Mutating a minibinder against a DUF4160 protein

The target is a DUF4160 domain-containing protein from Pseudomonadota.

Target sequence: MPTLLKIKGYRFYFHSNELGEPPHVHVDKDGRSAKFWLESVTVARNHHLTSLELREIGRIISSHRIDFIGRWHEHFDSH

Starting binder: QEDELDILIDILEAIQDPLPRLSYRLRRRGDRATAAIIQRQIREIQRILEEAIERADRAARRRRAAARQ

A model of the two together, with the target as the first chain:
Amino acid sequence: MPTLLKIKGYRFYFHSNELGEPPHVHVDKDGRSAKFWLESVTVARNHHLTSLELREIGRIISSHRIDFIGRWHEHFDSH
Amino acid sequence: QEDELDILIDILEAIQDPLPRLSYRLRRRGDRATAAIIQRQIREIQRILEEAIERADRAARRRRAAARQ
């Protein structure tokens, strides 16, 4: 699973791609985790991250959105 | 009132995963108009959910404070 970014104790990475999923990123910190949709920068699932942490993660993702989406397609799309 | 807020939270949390998936599937199948309708609402839905959670948290704190007298 490629790590995209480590910042402020968060690790952003790609997990497996389920068939037909839109671009998304996983984030973890201290055994807690979430999944975010990259196109909307919205929470898909949350496993114990706080509301404040989710908002901070959203801001970080927004700052890297174009890069993360580009790397998603490089990683999962075939030619 | 409190029940209604909890119901709203449950509904909005339940659609956070499937709604963007559905929008994406529609777009890939060529129904871009329906997909766009859904996509435009996804961020607003999260905003509503965040507000509902904050309201529920405030109400719970008020009840605990009142119980302590």

All structures and binding effects here are computed, so experiments might show something different.

What does Ile53→Tyr do in the binder's second helix?

Prediction: Predicted affinity decreases sharply, so the starting design remains the running best. Ile53 has no steady target contact, whereas tyrosine rests against the target's Ser51 and Leu54. Meanwhile, binder Gln16 loses its hold on target Val43 and Ala44, suggesting that the ring shifts how the binder sits.

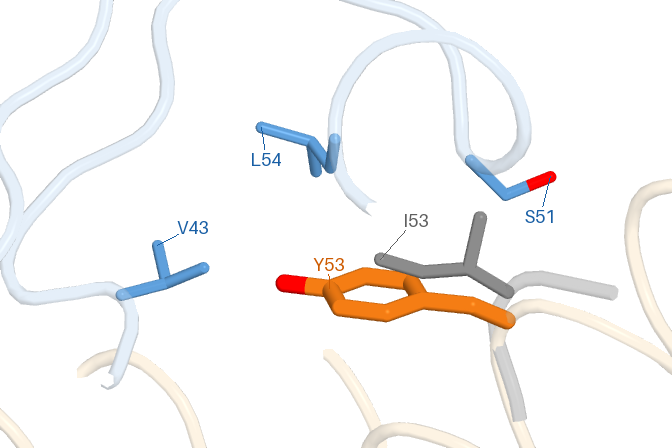
Ile53→Tyr near target Val43, Ser51 and Leu54, with the old binder overlaid on the new pose (old side chain gray, new orange, target residues blue). The close-ups each come from a single predicted structure, whose polar contacts are dashed; a bond that most other predictions lack is treated as absent in the text.

What follows from Gln16→Leu and Arg27→His in the first helix?

Prediction: A large decrease in predicted affinity, with no reliable placement of the mutant. Gln16 normally hydrogen-bonds to the target's Val43 backbone, and Arg27 forms a salt bridge with target Glu39. Leucine's side chain cannot hydrogen-bond, and histidine is shorter and mostly uncharged, so either could be responsible.

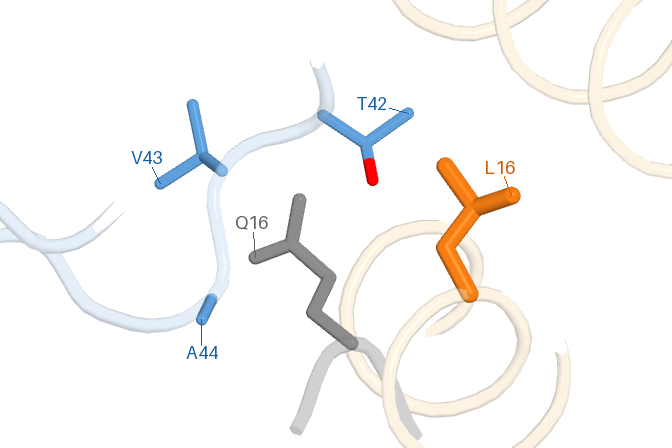
Gln16→Leu beside target Thr42, Val43 and Ala44.

How does the binder respond to Asp17→Ser, Ile42→Leu, Arg43→Phe and Gln46→Arg?

Prediction: Predicted affinity decreases steeply, and the binding position becomes uncertain. The original Asp17 pairs with target Arg45, while Ile42, Arg43 and Gln46 line the target's Ser40 to Val43 stretch, the last two hydrogen-bonding to its backbone. The cost cannot be assigned to any one mutation.

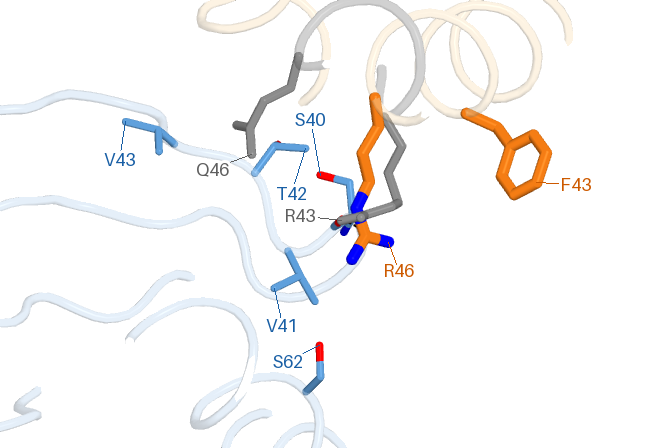
Gln46→Arg and Arg43→Phe along target Ser40 to Val43.

What about Ala14→Ser, Pro20→Val, Tyr24→Trp and Arg43→Ile?

Prediction: Predicted affinity decreases greatly, and no dependable pose emerges. In the running best, Pro20 leans on target Trp37, Tyr24 covers the target's Gly20 to Pro22 loop, and Arg43 bonds to target Ser40. Ala14 makes no steady contact. Several interface surfaces change at once, obscuring the cause.

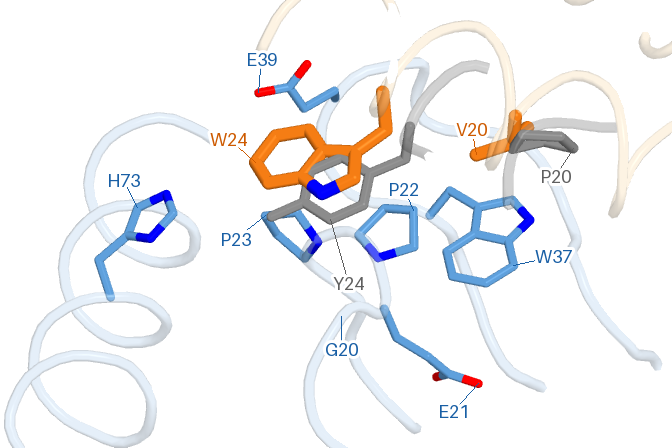
Tyr24→Trp and Pro20→Val near target Pro22, Trp37 and Glu39.

What happens with Ile42→Gly and Arg43→Ser in the second helix?

Prediction: The mutant shows a large decrease in predicted affinity and cannot be placed with confidence. Side chains that touch target Thr42 and Ser40 are cut back, and glycine may also loosen the helix.

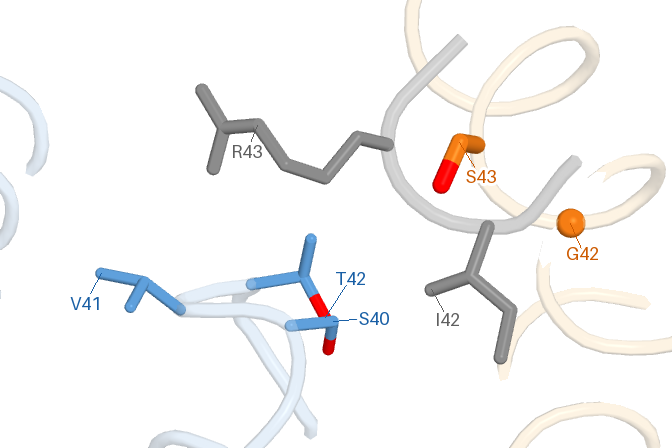
Arg43→Ser and Ile42→Gly near target Ser40 and Thr42, with the mutant overlaid on the earlier pose.

How do Asp17→Trp and Arg27→Met affect the first helix's contacts?

Prediction: Predicted affinity decreases sharply, leaving the new contacts uncertain. Neither uncharged replacement can keep the salt bridges to target Arg45 and Glu39, which may help orient this helix.

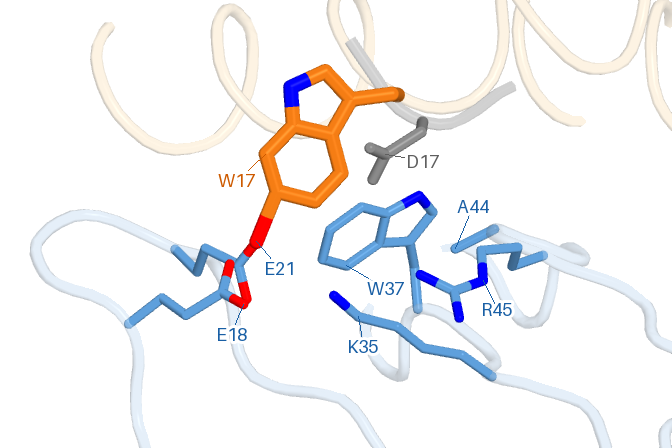
Asp17→Trp near target Lys35, Trp37 and Arg45.

What comes of Pro20→Thr, Arg27→Gln, Arg43→Tyr and Glu54→Ala?

Prediction: The decrease in predicted affinity is large, with no trustworthy pose, and the starting design is still the running best. The original residues meet target Trp37, Glu39, Ser40 and, faintly, Arg55, respectively. Every replacement of Arg27 so far removes its charge, though always alongside other mutations.

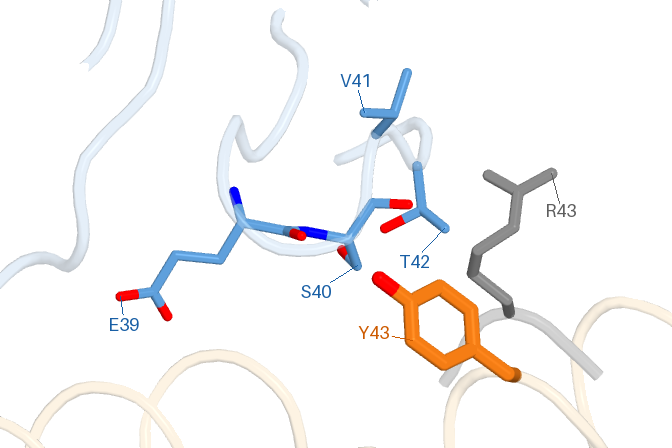
Arg43→Tyr near target Glu39 to Thr42, with the mutant overlaid on the earlier pose.

What if Glu50→Met accompanies Ile53→Tyr in the second helix?

Prediction: Predicted affinity increases, and this mutant becomes the running best. Glu50 only grazes target Arg55, but methionine lies against target Ser51, Leu54 and Arg55, while Tyr53 reaches Asn46, Ser51 and Leu54. Binder Tyr24 and Glu54 also gain contacts.

Tyr53 alone fares poorly, so Met50 makes the difference here, perhaps by completing a nonpolar patch over target Leu54. Met50 is never tried by itself. Binder Gln16 again leaves target Val43 and Ala44, so that loss cannot fully explain the earlier decrease.

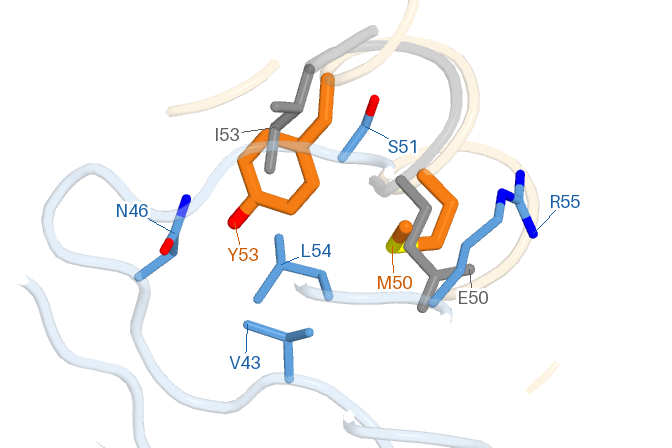
Ile53→Tyr and Glu50→Met near target Ser51, Leu54 and Arg55, with the old binder overlaid on the new pose.

How do Pro20→Ser and Tyr24→Leu fare in the first helix?

Prediction: Predicted affinity decreases greatly, and both are dropped. Serine trades target Trp37 for Pro22. Leucine keeps only Pro22, where tyrosine also spans target Glu21, Pro23 and Glu39. Binder Gln16 and Arg21 lose Trp37 too, although Asp17 gains it. Smaller side chains seem to cover this surface less well.

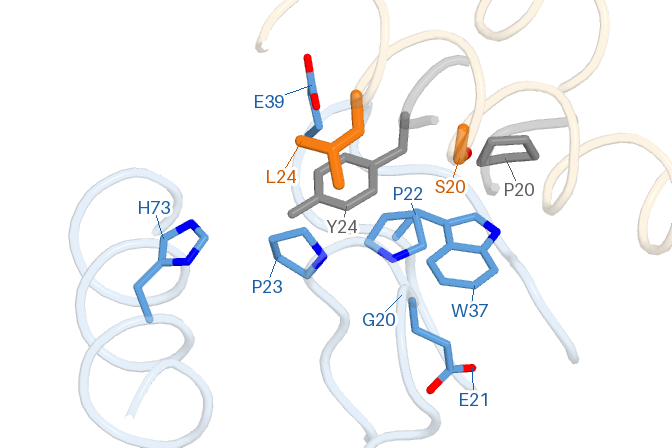
Tyr24→Leu and Pro20→Ser near target Pro22, Pro23 and Trp37.

What is the effect of Gln39→Phe in the second helix?

Prediction: An increase in predicted affinity makes this the running best. Glutamine just brushes target Ser40, whereas phenylalanine settles against both Glu39 and Ser40. This lone mutation earns the credit, probably because its flat ring buries more of the target loop.

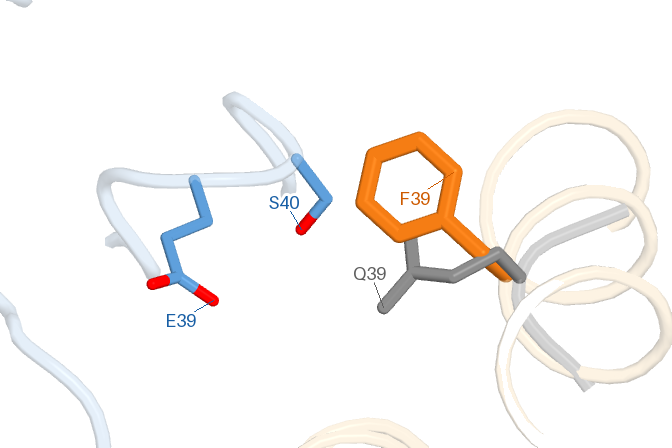
Gln39→Phe beside target Glu39 and Ser40.

What do Glu13→Ile, Tyr24→Trp, Arg43→Ile and Arg58→Ala do together?

Prediction: Predicted affinity increases, and all four enter the running best. Trp24 gives up target Glu21 but reaches His73 while keeping Pro22, Pro23 and Glu39. Ile43 forfeits arginine's hydrogen bonds to the target backbone, position 13 remains marginal, and position 58 stays clear. Binder Gln16 now hydrogen-bonds to target Trp37 and the Ala44 backbone, and Asp17 pairs with target Arg45 again.

The larger ring may help, but no mutation is isolated. Trp24 and Ile43 also appear in an earlier, much poorer mutant, so their surroundings seem to matter.

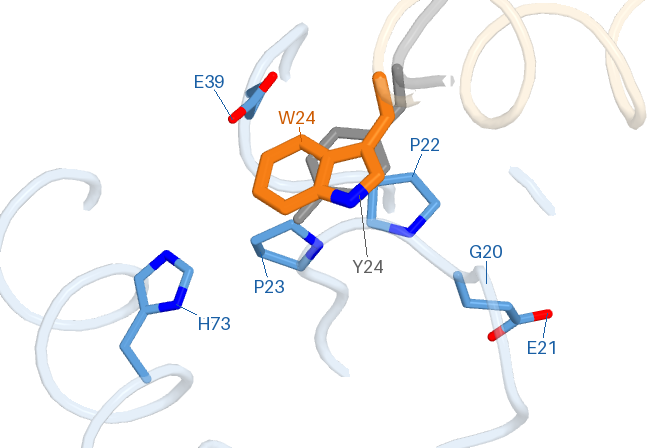
Tyr24→Trp among target Pro22, Pro23, Glu39 and His73.

Where do Pro20→Ser, Phe39→Asn, Gln46→Phe and Met50→Asp lead?

Prediction: To a large decrease in predicted affinity and an unresolved pose. Small polar residues replace the nonpolar ones facing target Trp37, Ser40 and Leu54. Phenylalanine also cannot reproduce Gln46's hydrogen bond to the target's Val43 backbone. Any of these could contribute.

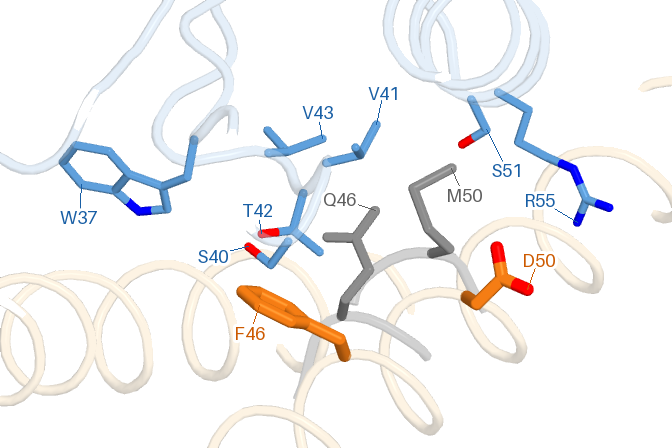
Gln46→Phe and Met50→Asp near target Thr42, Val43, Ser51 and Arg55.

How does a mutant with Gln16→Asn, Arg21→Asn, Trp24→Met and Ile43→Thr compare?

Prediction: Its predicted affinity decreases sharply. The shorter Asn16 loses the bonds to target Trp37 and Ala44. Asn21 exchanges a salt bridge with target Glu21 for a hydrogen bond to the Gly20 backbone, and Thr43 makes no steady contact. Met24, like leucine before it, touches only target Pro22, again suggesting that this site suits a broad ring.

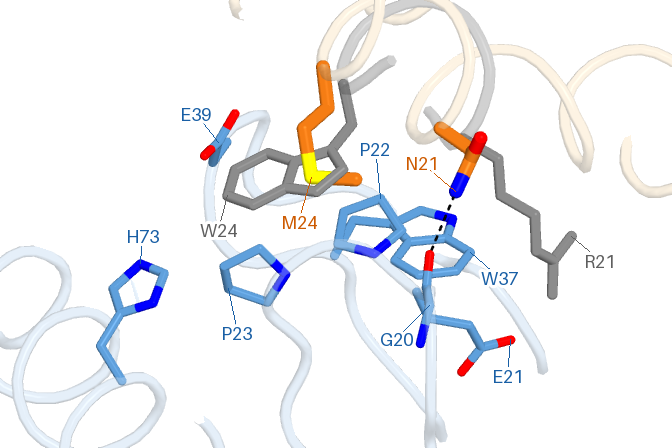
Trp24→Met and Arg21→Asn near target Gly20 to Pro23 and His73.

Does Gln1→Asn at the binder's tip change anything?

Prediction: Predicted affinity is essentially unchanged, and the running best stands. Neither residue makes steady contact with the target.

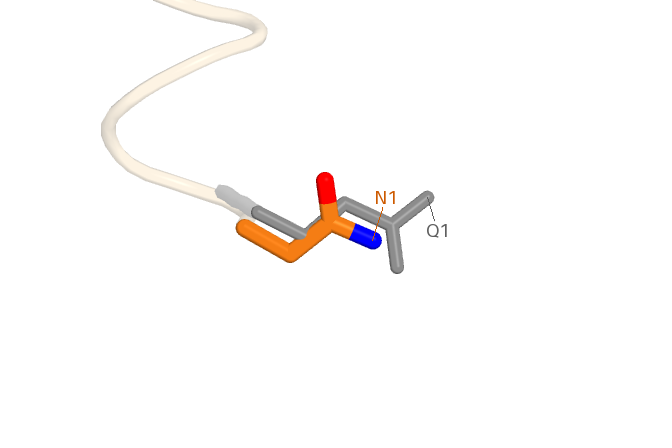
Gln1→Asn, with no target residue near enough to draw.

What results from Asp6→Ser and Pro20→Val in the first helix?

Prediction: Predicted affinity holds about level, and the pair is not kept. Position 6 stays off the interface. Valine preserves the contact with target Trp37 and adds Pro22, so a compact nonpolar substitute seems tolerable here. Binder Gln16 switches its hydrogen bonding to target Thr42, which binder Ile42 no longer touches.

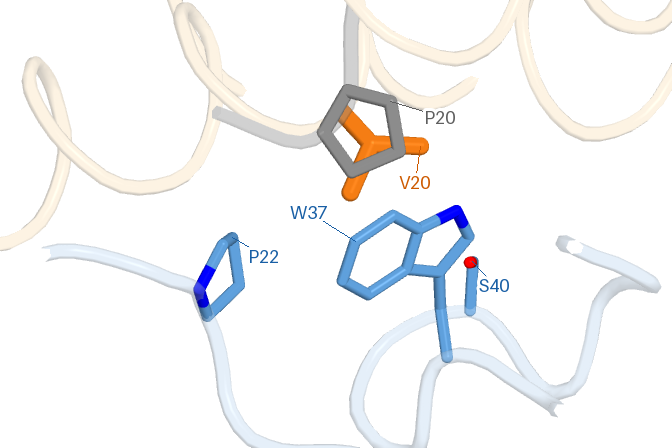
Pro20→Val near target Pro22, Trp37 and Ser40.

What do Gln16→Val and Arg21→Asn do in that same helix?

Prediction: Predicted affinity decreases, so neither is adopted. Val16 makes no steady contact, losing glutamine's bonds to target Trp37 and Ala44, and binder Leu49 leaves target Val43. Asn21 again bonds to target Gly20. Removing arginine's charge near target Lys35 apparently does not offset the lost bonds, including the Glu21 salt bridge.

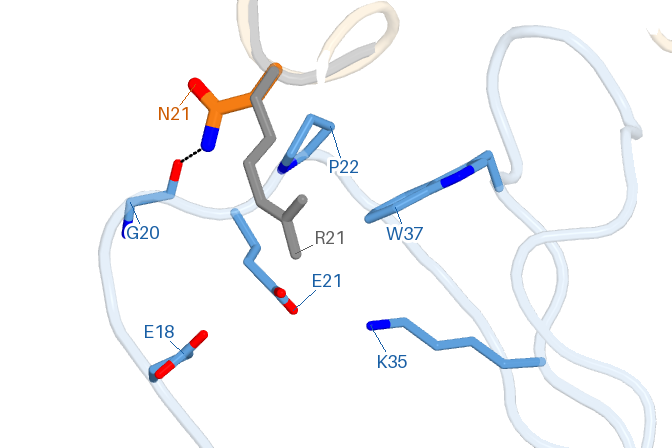
Arg21→Asn near target Gly20, Glu21, Pro22 and Lys35.

The best design overall carries Glu13→Ile, Tyr24→Trp, Gln39→Phe, Arg43→Ile, Glu50→Met, Ile53→Tyr and Arg58→Ala. Its predicted affinity is far above that of the start, and its interface is modelled with confidence.

Final binder: QEDELDILIDILIAIQDPLPRLSWRLRRRGDRATAAIIFRQIIEIQRILMEAYERADAAARRRRAAARQ

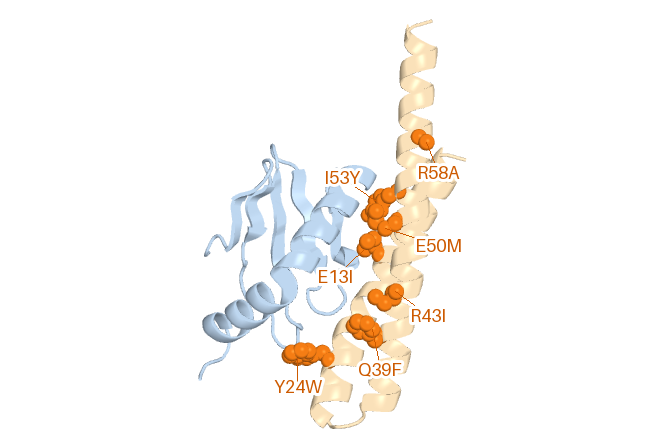
The final complex, with the target pale blue, the binder pale orange and side chains that differ from the start as orange spheres.

What does this target want from a binder? The predictions favor large nonpolar side chains at several sites: an aromatic at 24 over target Pro22 and Pro23, Phe39 against target Glu39 and Ser40, and Met50 with Tyr53 over target Ser51 and Leu54. Position 20 suits proline or valine against target Trp37.

They also favor keeping the polar contacts, although none is tested alone. Binder Gln16 and Gln46 hydrogen-bond to the target strand around Val43 and Ala44, while Asp17, Arg21 and Arg27 pair with target Arg45, Glu21 and Glu39, respectively. In the final model, binder Ile42 and Leu49 rest on that strand, and Glu54 and Asp57 bond to target Arg55 and Ser51.

The predictions argue against Tyr53 with glutamate still at 50, and against combinations that shrink position 24, put a polar residue at 20, or remove those glutamines and salt bridges.